# A helical minibinder against a histidine kinase domain

Our target is a protein containing a signal transduction histidine kinase dimerisation/phosphoacceptor domain, and the sequence we use may be just one domain of it. The site is a long helical surface, where leucines, isoleucines and methionines lie among polar and charged side chains.

Here is the target: MEGMLVGKLVEQIDGLLHGLCQPLTVLQCRLALGELSGEPSAMRTAIGAALGECARLNEKVGAMREMLQAAERQGS

And here is our starting binder, 87 residues in three helices: MSPMSKLRKKQLRAIFKFARKRLEEILEGARGMSMADTPEGQALMAVIKARIELNRTLEDPNSSREEVEEAYRRSNEAIRRAEEVRQ

A model of the two together, with the target as the first chain:
Amino acid sequence: MEGMLVGKLVEQIDGLLHGLCQPLTVLQCRLALGELSGEPSAMRTAIGAALGECARLNEKVGAMREMLQAAERQGS
Amino acid sequence: MSPMSKLRKKQLRAIFKFARKRLEEILEGARGMSMADTPEGQALMAVIKARIELNRTLEDPNSSREEVEEAYRRSNEAIRRAEEVRQ
Repeated sequence: MEGMLVGKLVEQIDGLLHGLCQPLTVLQCRLALGELSGEPSAMRTAIGAALGECARLNEKVGAMREMLQAAERQGS
Repeated sequence: MSPMSKLRKKQLRAIFKFARKRLEEILEGARGMSMADTPEGQALMAVIKARIELNRTLEDPNSSREEVEEAYRRSNEAIRRAEEVRQ
């Protein structure tokens, strides 16, 4: 049972890291590719995509806050 | 506090810190790009800065709910302003 509980915690943390890594990587890659293109219209598109990834990151705040609150309840 | 609850809180704060460090790298890279001299690029960098502050607030175990909500509002405001600049 204890090994199962630890496994679920690891799986949860891994899911959060993947959920954060993907939008951050897309953000960074879109900006780098826009810069390498040298075209202002491509950079405008890259900035728009980067703003979308920032909005996706904002959506994750609620989920991570709920998890922190749940941890506080178990620890209190 | 239970050992599992302490571990979960520590891991969540580490995730917020990881994301903040990645955003700081992205902001530093953007400062060196041609977009740094454009209104659209400046607005995006402001969004990234606001997100860095939100993550810093989430990392701090002493942050209140009100402090987190304020940082979240500032992040959303920065996004709105960046969209206005792009229009």

Every structure and outcome here comes from a structure prediction model, and none has been tested by experiment. Each trial makes one or two replacements in the best design so far, which we call the reference, and is judged against it.

## Helices 2 and 3 and the loop after helix 1

We begin with V47L and A82T. The binder's Val47, in helix 2, rests against target Leu51 and Cys54, and its Ala82, in helix 3, meets the same leucine. The prediction places the pair below the reference, so we keep neither. No reliable bound arrangement emerges. Larger side chains may crowd target Leu51, but we cannot say which replacement is responsible.

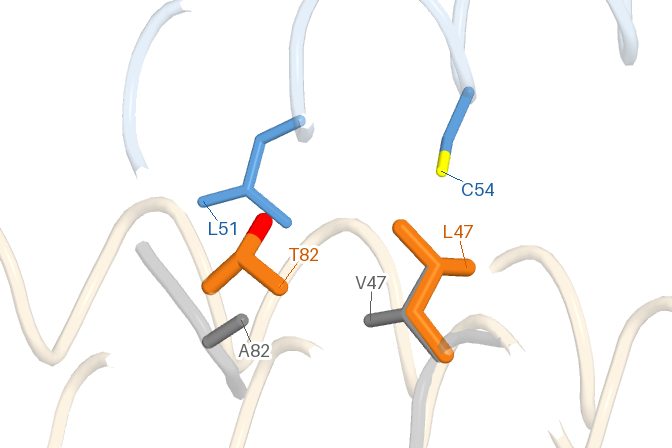
V47L and A82T, laid onto the reference pose by target Leu51 and Cys54, with old side chains gray, new ones orange and target residues blue. These views use one predicted model apiece and draw its polar contacts as dashes; only those that persist from model to model count as bonds in the text.

Trial 2 combines R65Y and R86K in helix 3. Binder Arg65 sits near the like charge of the target's own Arg65, while binder Arg86 touches target Gly48 and Leu51. Applied together, the replacements are predicted to be detrimental to binding and are set aside. Removing a repulsion sounds helpful, but the model cannot place this variant with confidence, so we have no contacts to explain the result.

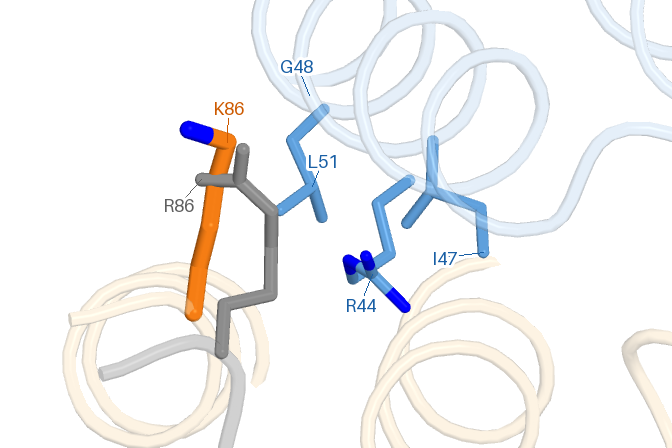
R86K beside target Arg44, Ile47, Gly48 and Leu51.

Trial 3 takes us to the loop with M33E, where the binder's methionine lies against target Leu31 and Glu35. With glutamate introduced, predicted affinity falls sharply, and methionine stays. The bound position becomes uncertain. A likely reason is that we have put a negative charge beside both a hydrophobic leucine and another carboxylate.

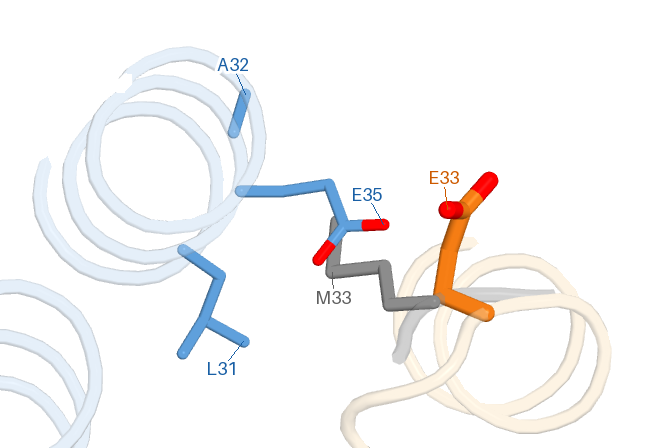
M33E, laid onto the reference pose near target Leu31, Ala32 and Glu35.

Trial 4 is R86M, replacing the binder arginine that touches target Gly48 and Leu51. Carrying it, the binder is about unchanged in predicted binding, so the reference stands. Methionine contacts target Arg44, Ile47 and Leu51, with a backbone hydrogen bond to that arginine. It seems to fit this partly hydrophobic patch without bringing an advantage by itself.

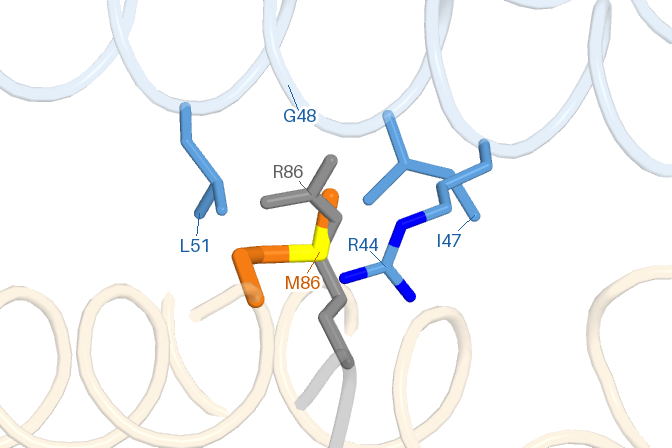
R86M with target Arg44, Ile47, Gly48 and Leu51.

Trial 5 pairs R86M with Y72W, whose original tyrosine lies over target Asn58 and Val61. This variant is predicted to bind far more strongly than the reference, and both replacements go forward.

Binder Trp72 keeps the tyrosine's partners and adds target Gly62, while binder Met86 behaves as in trial 4. The binder's Ser75 and Asn76 lose their hydrogen bonds to target Asn58, and its Arg51 leaves target Leu57. Since R86M alone is neutral, the gain appears to need Y72W in this setting, perhaps in cooperation with the methionine. A glycine leaves room for a broad ring, though that hardly explains so large an effect.

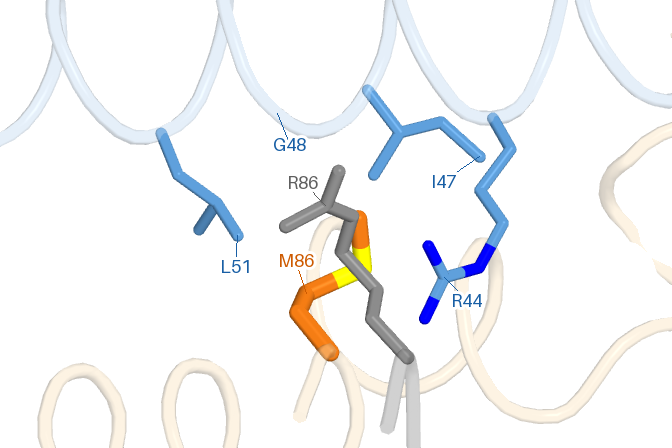
R86M, one replacement of this pair, among target Arg44, Ile47, Gly48 and Leu51.

## Helix 1 opposite target Leu27 and Gln28

Trial 6 is I26T. In our current reference, binder Ile26 nestles against target Leu27 and Gln28. Our calculations indicate that threonine strongly disfavors complex formation, so we keep isoleucine.

Threonine retains both partners and even donates or accepts a hydrogen bond with target Gln28, and binder Arg22 gains one to target Thr25. But binder Arg8 loses target Ala71, and binder Phe18 loses target Leu17. The new hydrogen bonds probably cannot make up for a poorer hydrophobic fit.

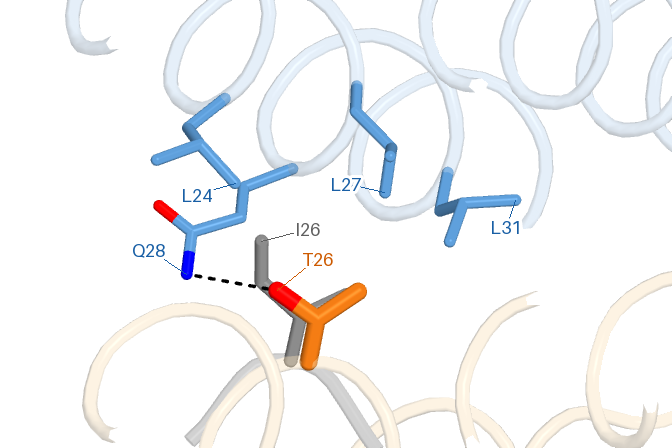
I26T facing target Leu24, Leu27, Gln28 and Leu31.

Trial 7 joins F16Y with I26E. Binder Phe16 touches target Met64, and the isoleucine has the partners we just met. The prediction puts this pair far below the reference, and it goes no further. There is no dependable model of the complex. Burying a carboxylate near target Leu27 could be costly, but so could the tyrosine's added hydroxyl, and this trial does not separate them.

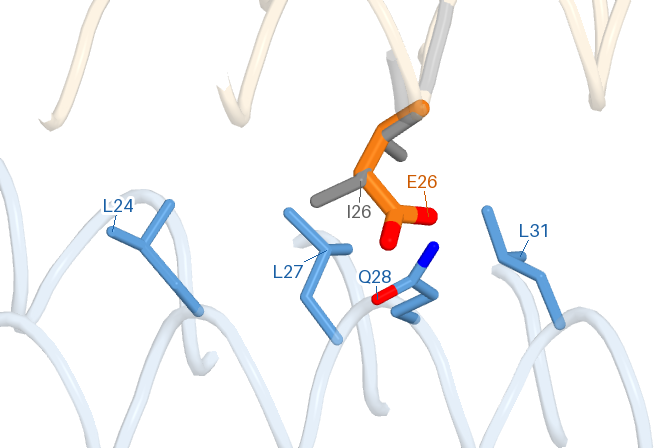
I26E, laid onto the reference pose by target Leu24, Leu27, Gln28 and Leu31.

Trial 8 changes that same isoleucine with I26H and adds S75D in helix 3, where the serine only grazes target Asn58. These replacements are predicted to be very detrimental to binding, and we drop both. Again the binder's placement is unresolved. A polar ring may fit poorly against target Leu27, or aspartate may bring an unwelcome charge to the interface.

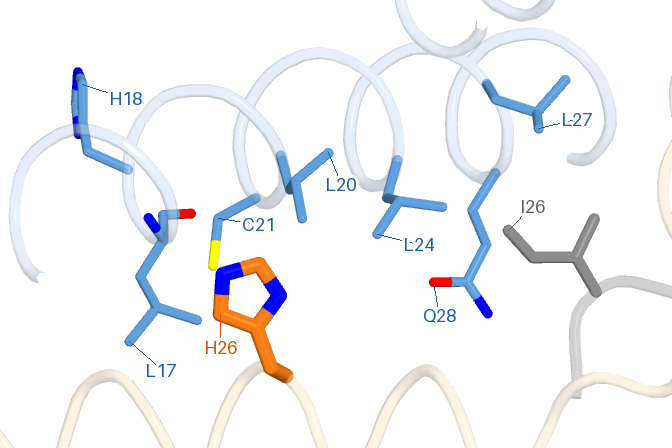
I26H, laid onto the reference pose among target Leu17, His18, Leu20, Cys21, Leu24, Leu27 and Gln28.

Trial 9, I26L, offers target Leu27 and Gln28 an isomer of their usual partner. With leucine introduced, computed affinity falls steeply, so isoleucine remains.

Leucine touches both residues, but binder Ile15 loses target Leu16. Meanwhile the binder's Arg51, Leu54 and Asn76 pick up target Leu57, Val61 and Asn58, respectively. Those contacts do not account for the drop. We may infer that shape matters here as well as hydrophobicity: threonine has isoleucine's branching near the backbone, leucine has its nonpolar bulk, and neither has both.

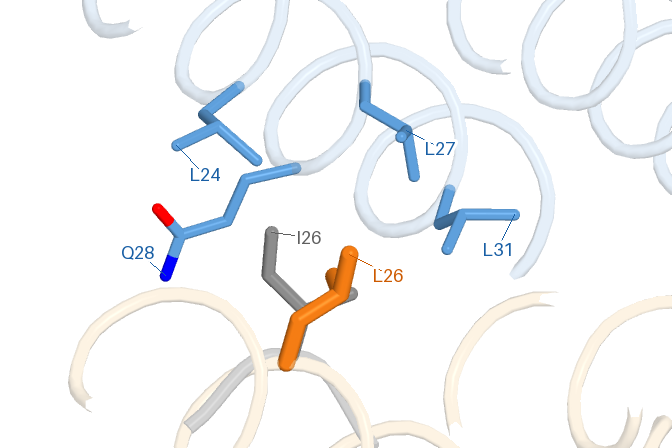
I26L against target Leu24, Leu27, Gln28 and Leu31.

## Where the binder meets both ends of the target chain

Trial 10 is R8K, early in helix 1, where the arginine lies against target Leu9 and Ala71. Carrying lysine, the binder is improved in predicted binding and becomes our reference. Lysine keeps the positive charge and touches only target Leu9. Perhaps the bulky guanidinium group is awkward here, but the contacts alone do not explain the gain.

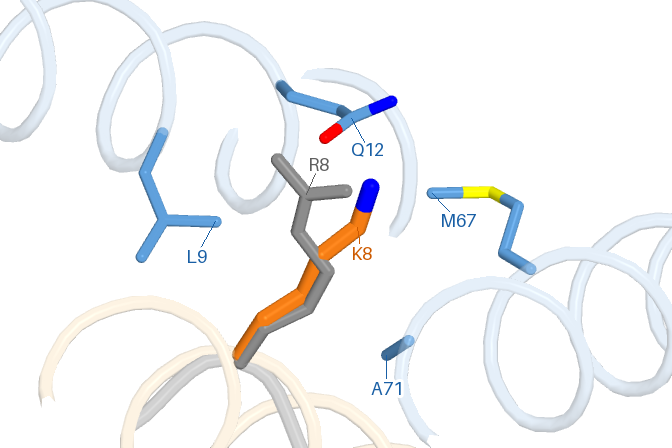
R8K near target Leu9, Gln12, Met67 and Ala71.

Trial 11, E69Y, replaces a helix 3 glutamate that forms a salt bridge with target Arg65. The variant is expected to bind far less strongly than the reference and is not kept.

Tyrosine finds no lasting partner. Other contacts shift: binder Ile15 loses target Met64, for example, while binder Ser75 regains its hydrogen bond to target Asn58. The simplest reading is that the charge pair matters, and the rearrangement does not compensate for it.

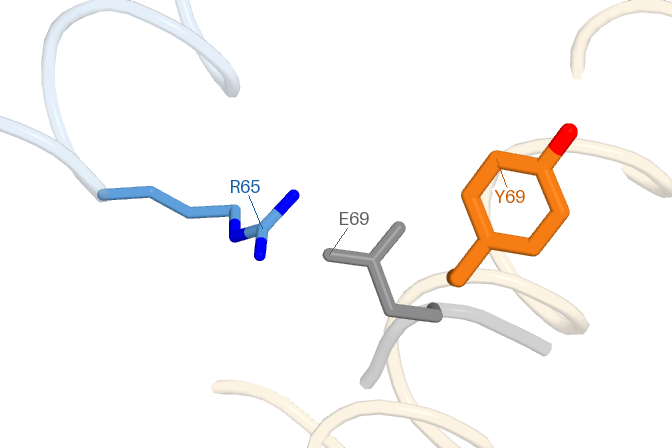
E69Y beside target Arg65.

Trial 12 combines I15H and E84R. Binder Ile15 sits in a cluster of target Ile13, Leu16, Leu17, Leu20 and Met64, whereas binder Glu84 has no consistent target contact. Our calculations indicate that the pair strongly disfavors complex formation, and the reference holds.

Histidine loses target Leu16 and Leu20, and binder Leu7 loses target Leu9, despite some new contacts on helices 2 and 3. The new arginine finds no steady partner. A polar ring in a hydrophobic cluster is the natural suspect, although we cannot exclude an effect of E84R.

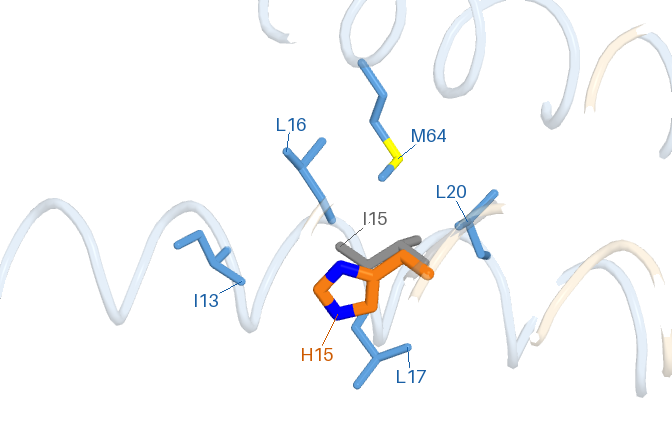
I15H among target Ile13, Leu16, Leu17, Leu20 and Met64.

Trial 13 is R13P, at a helix 1 arginine that forms a salt bridge with target Glu72. The prediction ranks it far below the reference, so arginine stays.

Proline makes no stable contact with the target. Although contacts appear farther along the binder, its Met1, Ser5 and Lys9 let go of target Gly75, Ala71 and Leu68, respectively. Proline lacks the backbone amide hydrogen that a helix uses, so it probably distorts this stretch as well as removing the charge pair.

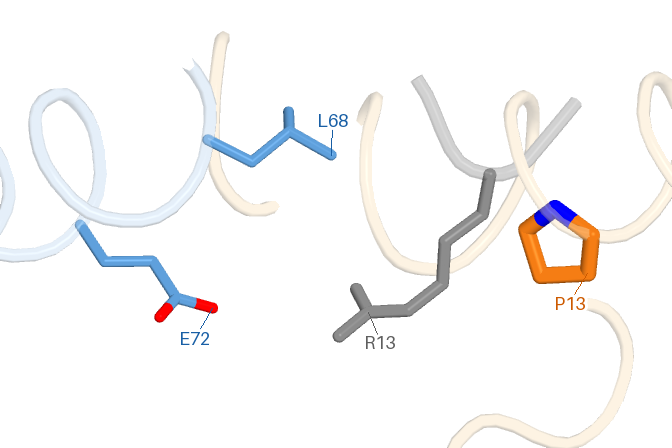
R13P with target Leu68 and Glu72.

## The target helix around Asn58 and Met64

Trial 14 is R51L in helix 2. The binder's arginine leans on target Asn58 and hydrogen bonds to it. Applied to this binder, the replacement is predicted to be beneficial for binding, and we carry it forward.

The new leucine touches target Cys54 and Asn58. Binder Leu23 gains target Leu57, and binder Leu54 takes over target Val61 from binder Trp72. Some packing on target Leu16 and Leu51 is lost, and binder Arg65 nears the like charge of target Arg73. On balance, a compact nonpolar side chain may let the helices settle together better, even at the cost of a hydrogen bond.

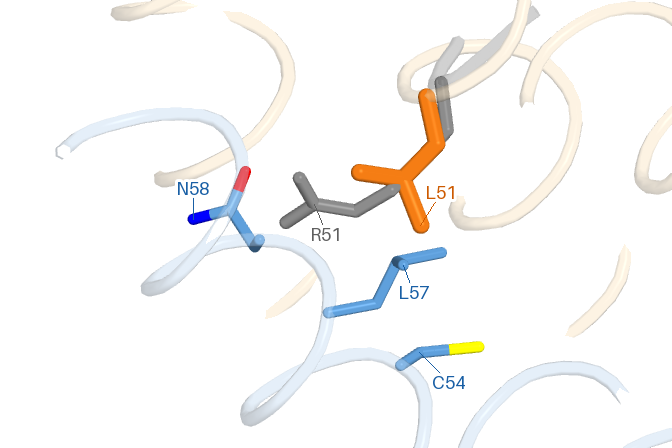
R51L facing target Cys54, Leu57 and Asn58.

Trial 15 is L12I, at a helix 1 leucine touching target Met64, Met67 and Leu68. With isoleucine introduced, modelled affinity holds roughly steady, and the reference is unchanged. Isoleucine keeps target Met67 and Leu68 but misses Met64. Binder Ile15 regains target Leu16, while binder Glu69 loses a hydrogen bond to target Gln69. These changes may roughly cancel.

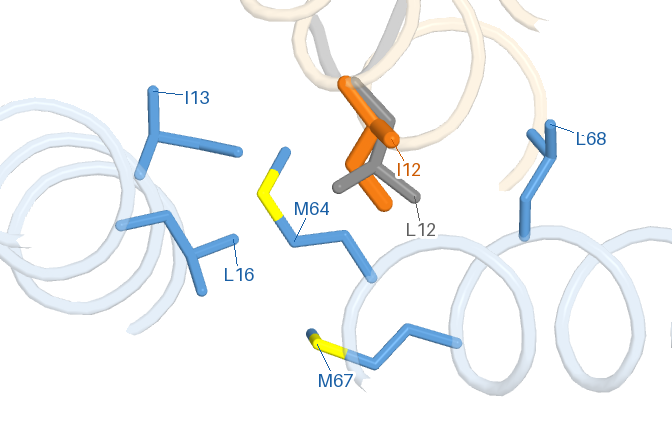
L12I among target Ile13, Leu16, Met64, Met67 and Leu68.

Trial 16, W72Y, restores the original tyrosine where the binder's tryptophan now touches target Asn58, Gly62 and Arg65. Carrying tyrosine, the binder is essentially unchanged in predicted binding, so tryptophan stays.

The smaller ring still covers target Gly62 and Arg65. Compare this with trial 5: the advantage of tryptophan apparently depends on its surroundings, and with R8K and R51L present, either ring serves.

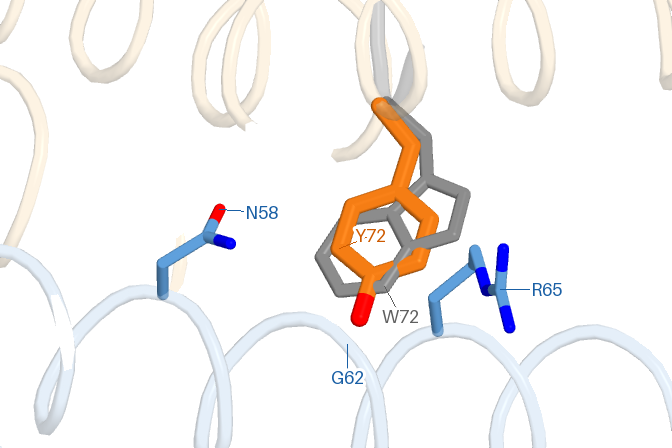
W72Y over target Asn58, Gly62 and Arg65.

## Helix 1 along the target's first helix

Trial 17 is K8F, replacing the binder lysine that touches target Leu9. The variant is predicted to bind about as strongly as the reference, which we retain. Phenylalanine reaches target Leu9, Gln12, Ile13 and Met67, yet the wider contact brings no clear benefit. This suggests that a positive charge is not essential here.

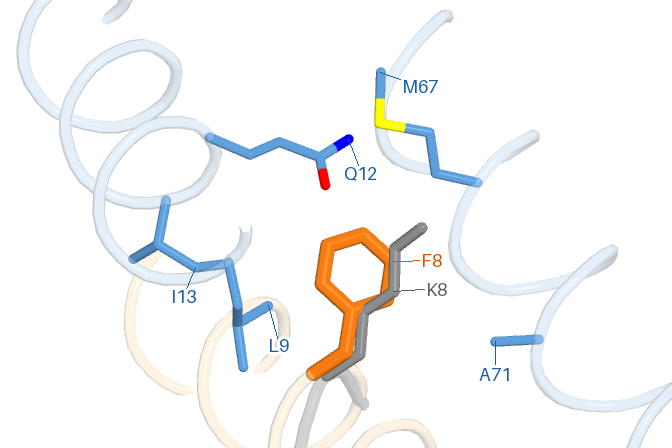
K8F with target Leu9, Gln12, Ile13, Met67 and Ala71.

Trial 18 is R22A. The binder's arginine rests on target Leu24 and hydrogen bonds to target Gln28. Our calculations indicate that alanine is about neutral toward complex formation, so the reference stands. Alanine still touches the leucine but loses the hydrogen bond, which may be worth little because water can satisfy the same groups.

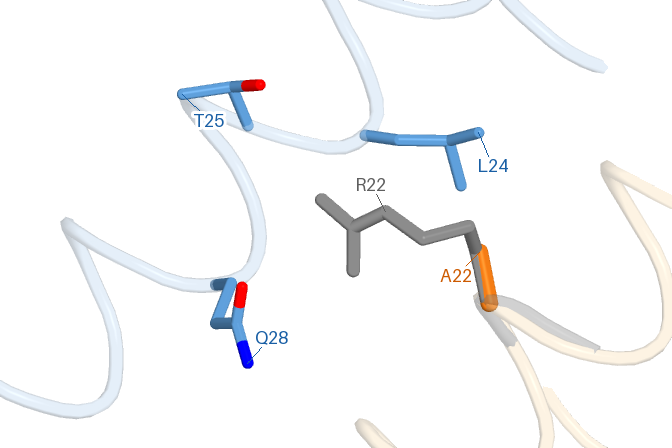
R22A beside target Leu24, Thr25 and Gln28.

## The interface as a whole

Our best design comes from trial 14. It carries R8K, R51L, Y72W and R86M, and is predicted to bind far better than the start, with a confidently modelled interface.

Here is its sequence: MSPMSKLKKKQLRAIFKFARKRLEEILEGARGMSMADTPEGQALMAVIKALIELNRTLEDPNSSREEVEEAWRRSNEAIRRAEEVMQ

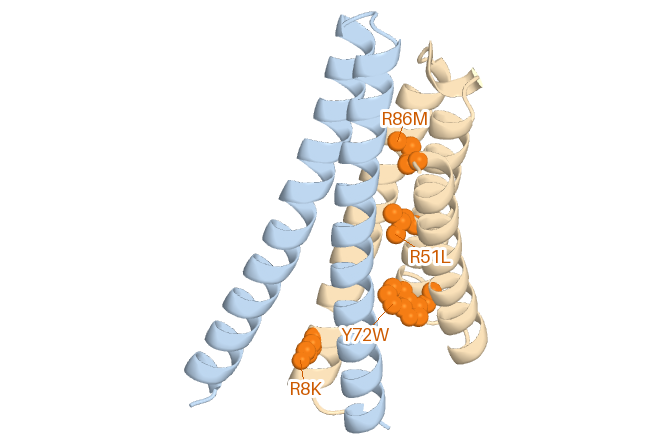
The whole complex, with the target pale blue, the binder pale orange and the side chains that differ from the start as orange spheres.

So what does this target want? The predictions favor a long, well-fitted hydrophobic face. On the binder, that means isoleucine at 26 against target Leu27 and Gln28, methionine at 33 against target Leu31, and leucine at 51 beside target Cys54 and Asn58. It probably also means a nonpolar residue at 15. Alongside that face, they favor complementary charges, with binder Arg13 meeting target Glu72 and binder Glu69 meeting target Arg65.

Other binder positions allow some choice. In the best design, 72 takes tryptophan or tyrosine, although tryptophan is favored earlier. Position 12 takes leucine or isoleucine, 8 takes lysine or phenylalanine, and 22 takes arginine or alanine. Methionine at 86 is neutral when tried alone.

The predictions argue against reshaping binder Ile26, putting polar or acidic groups into the hydrophobic face, breaking the salt bridges, and placing proline within helix 1. Across these trials, they favor side chains of suitable shape and charge over simply adding contacts or hydrogen bonds.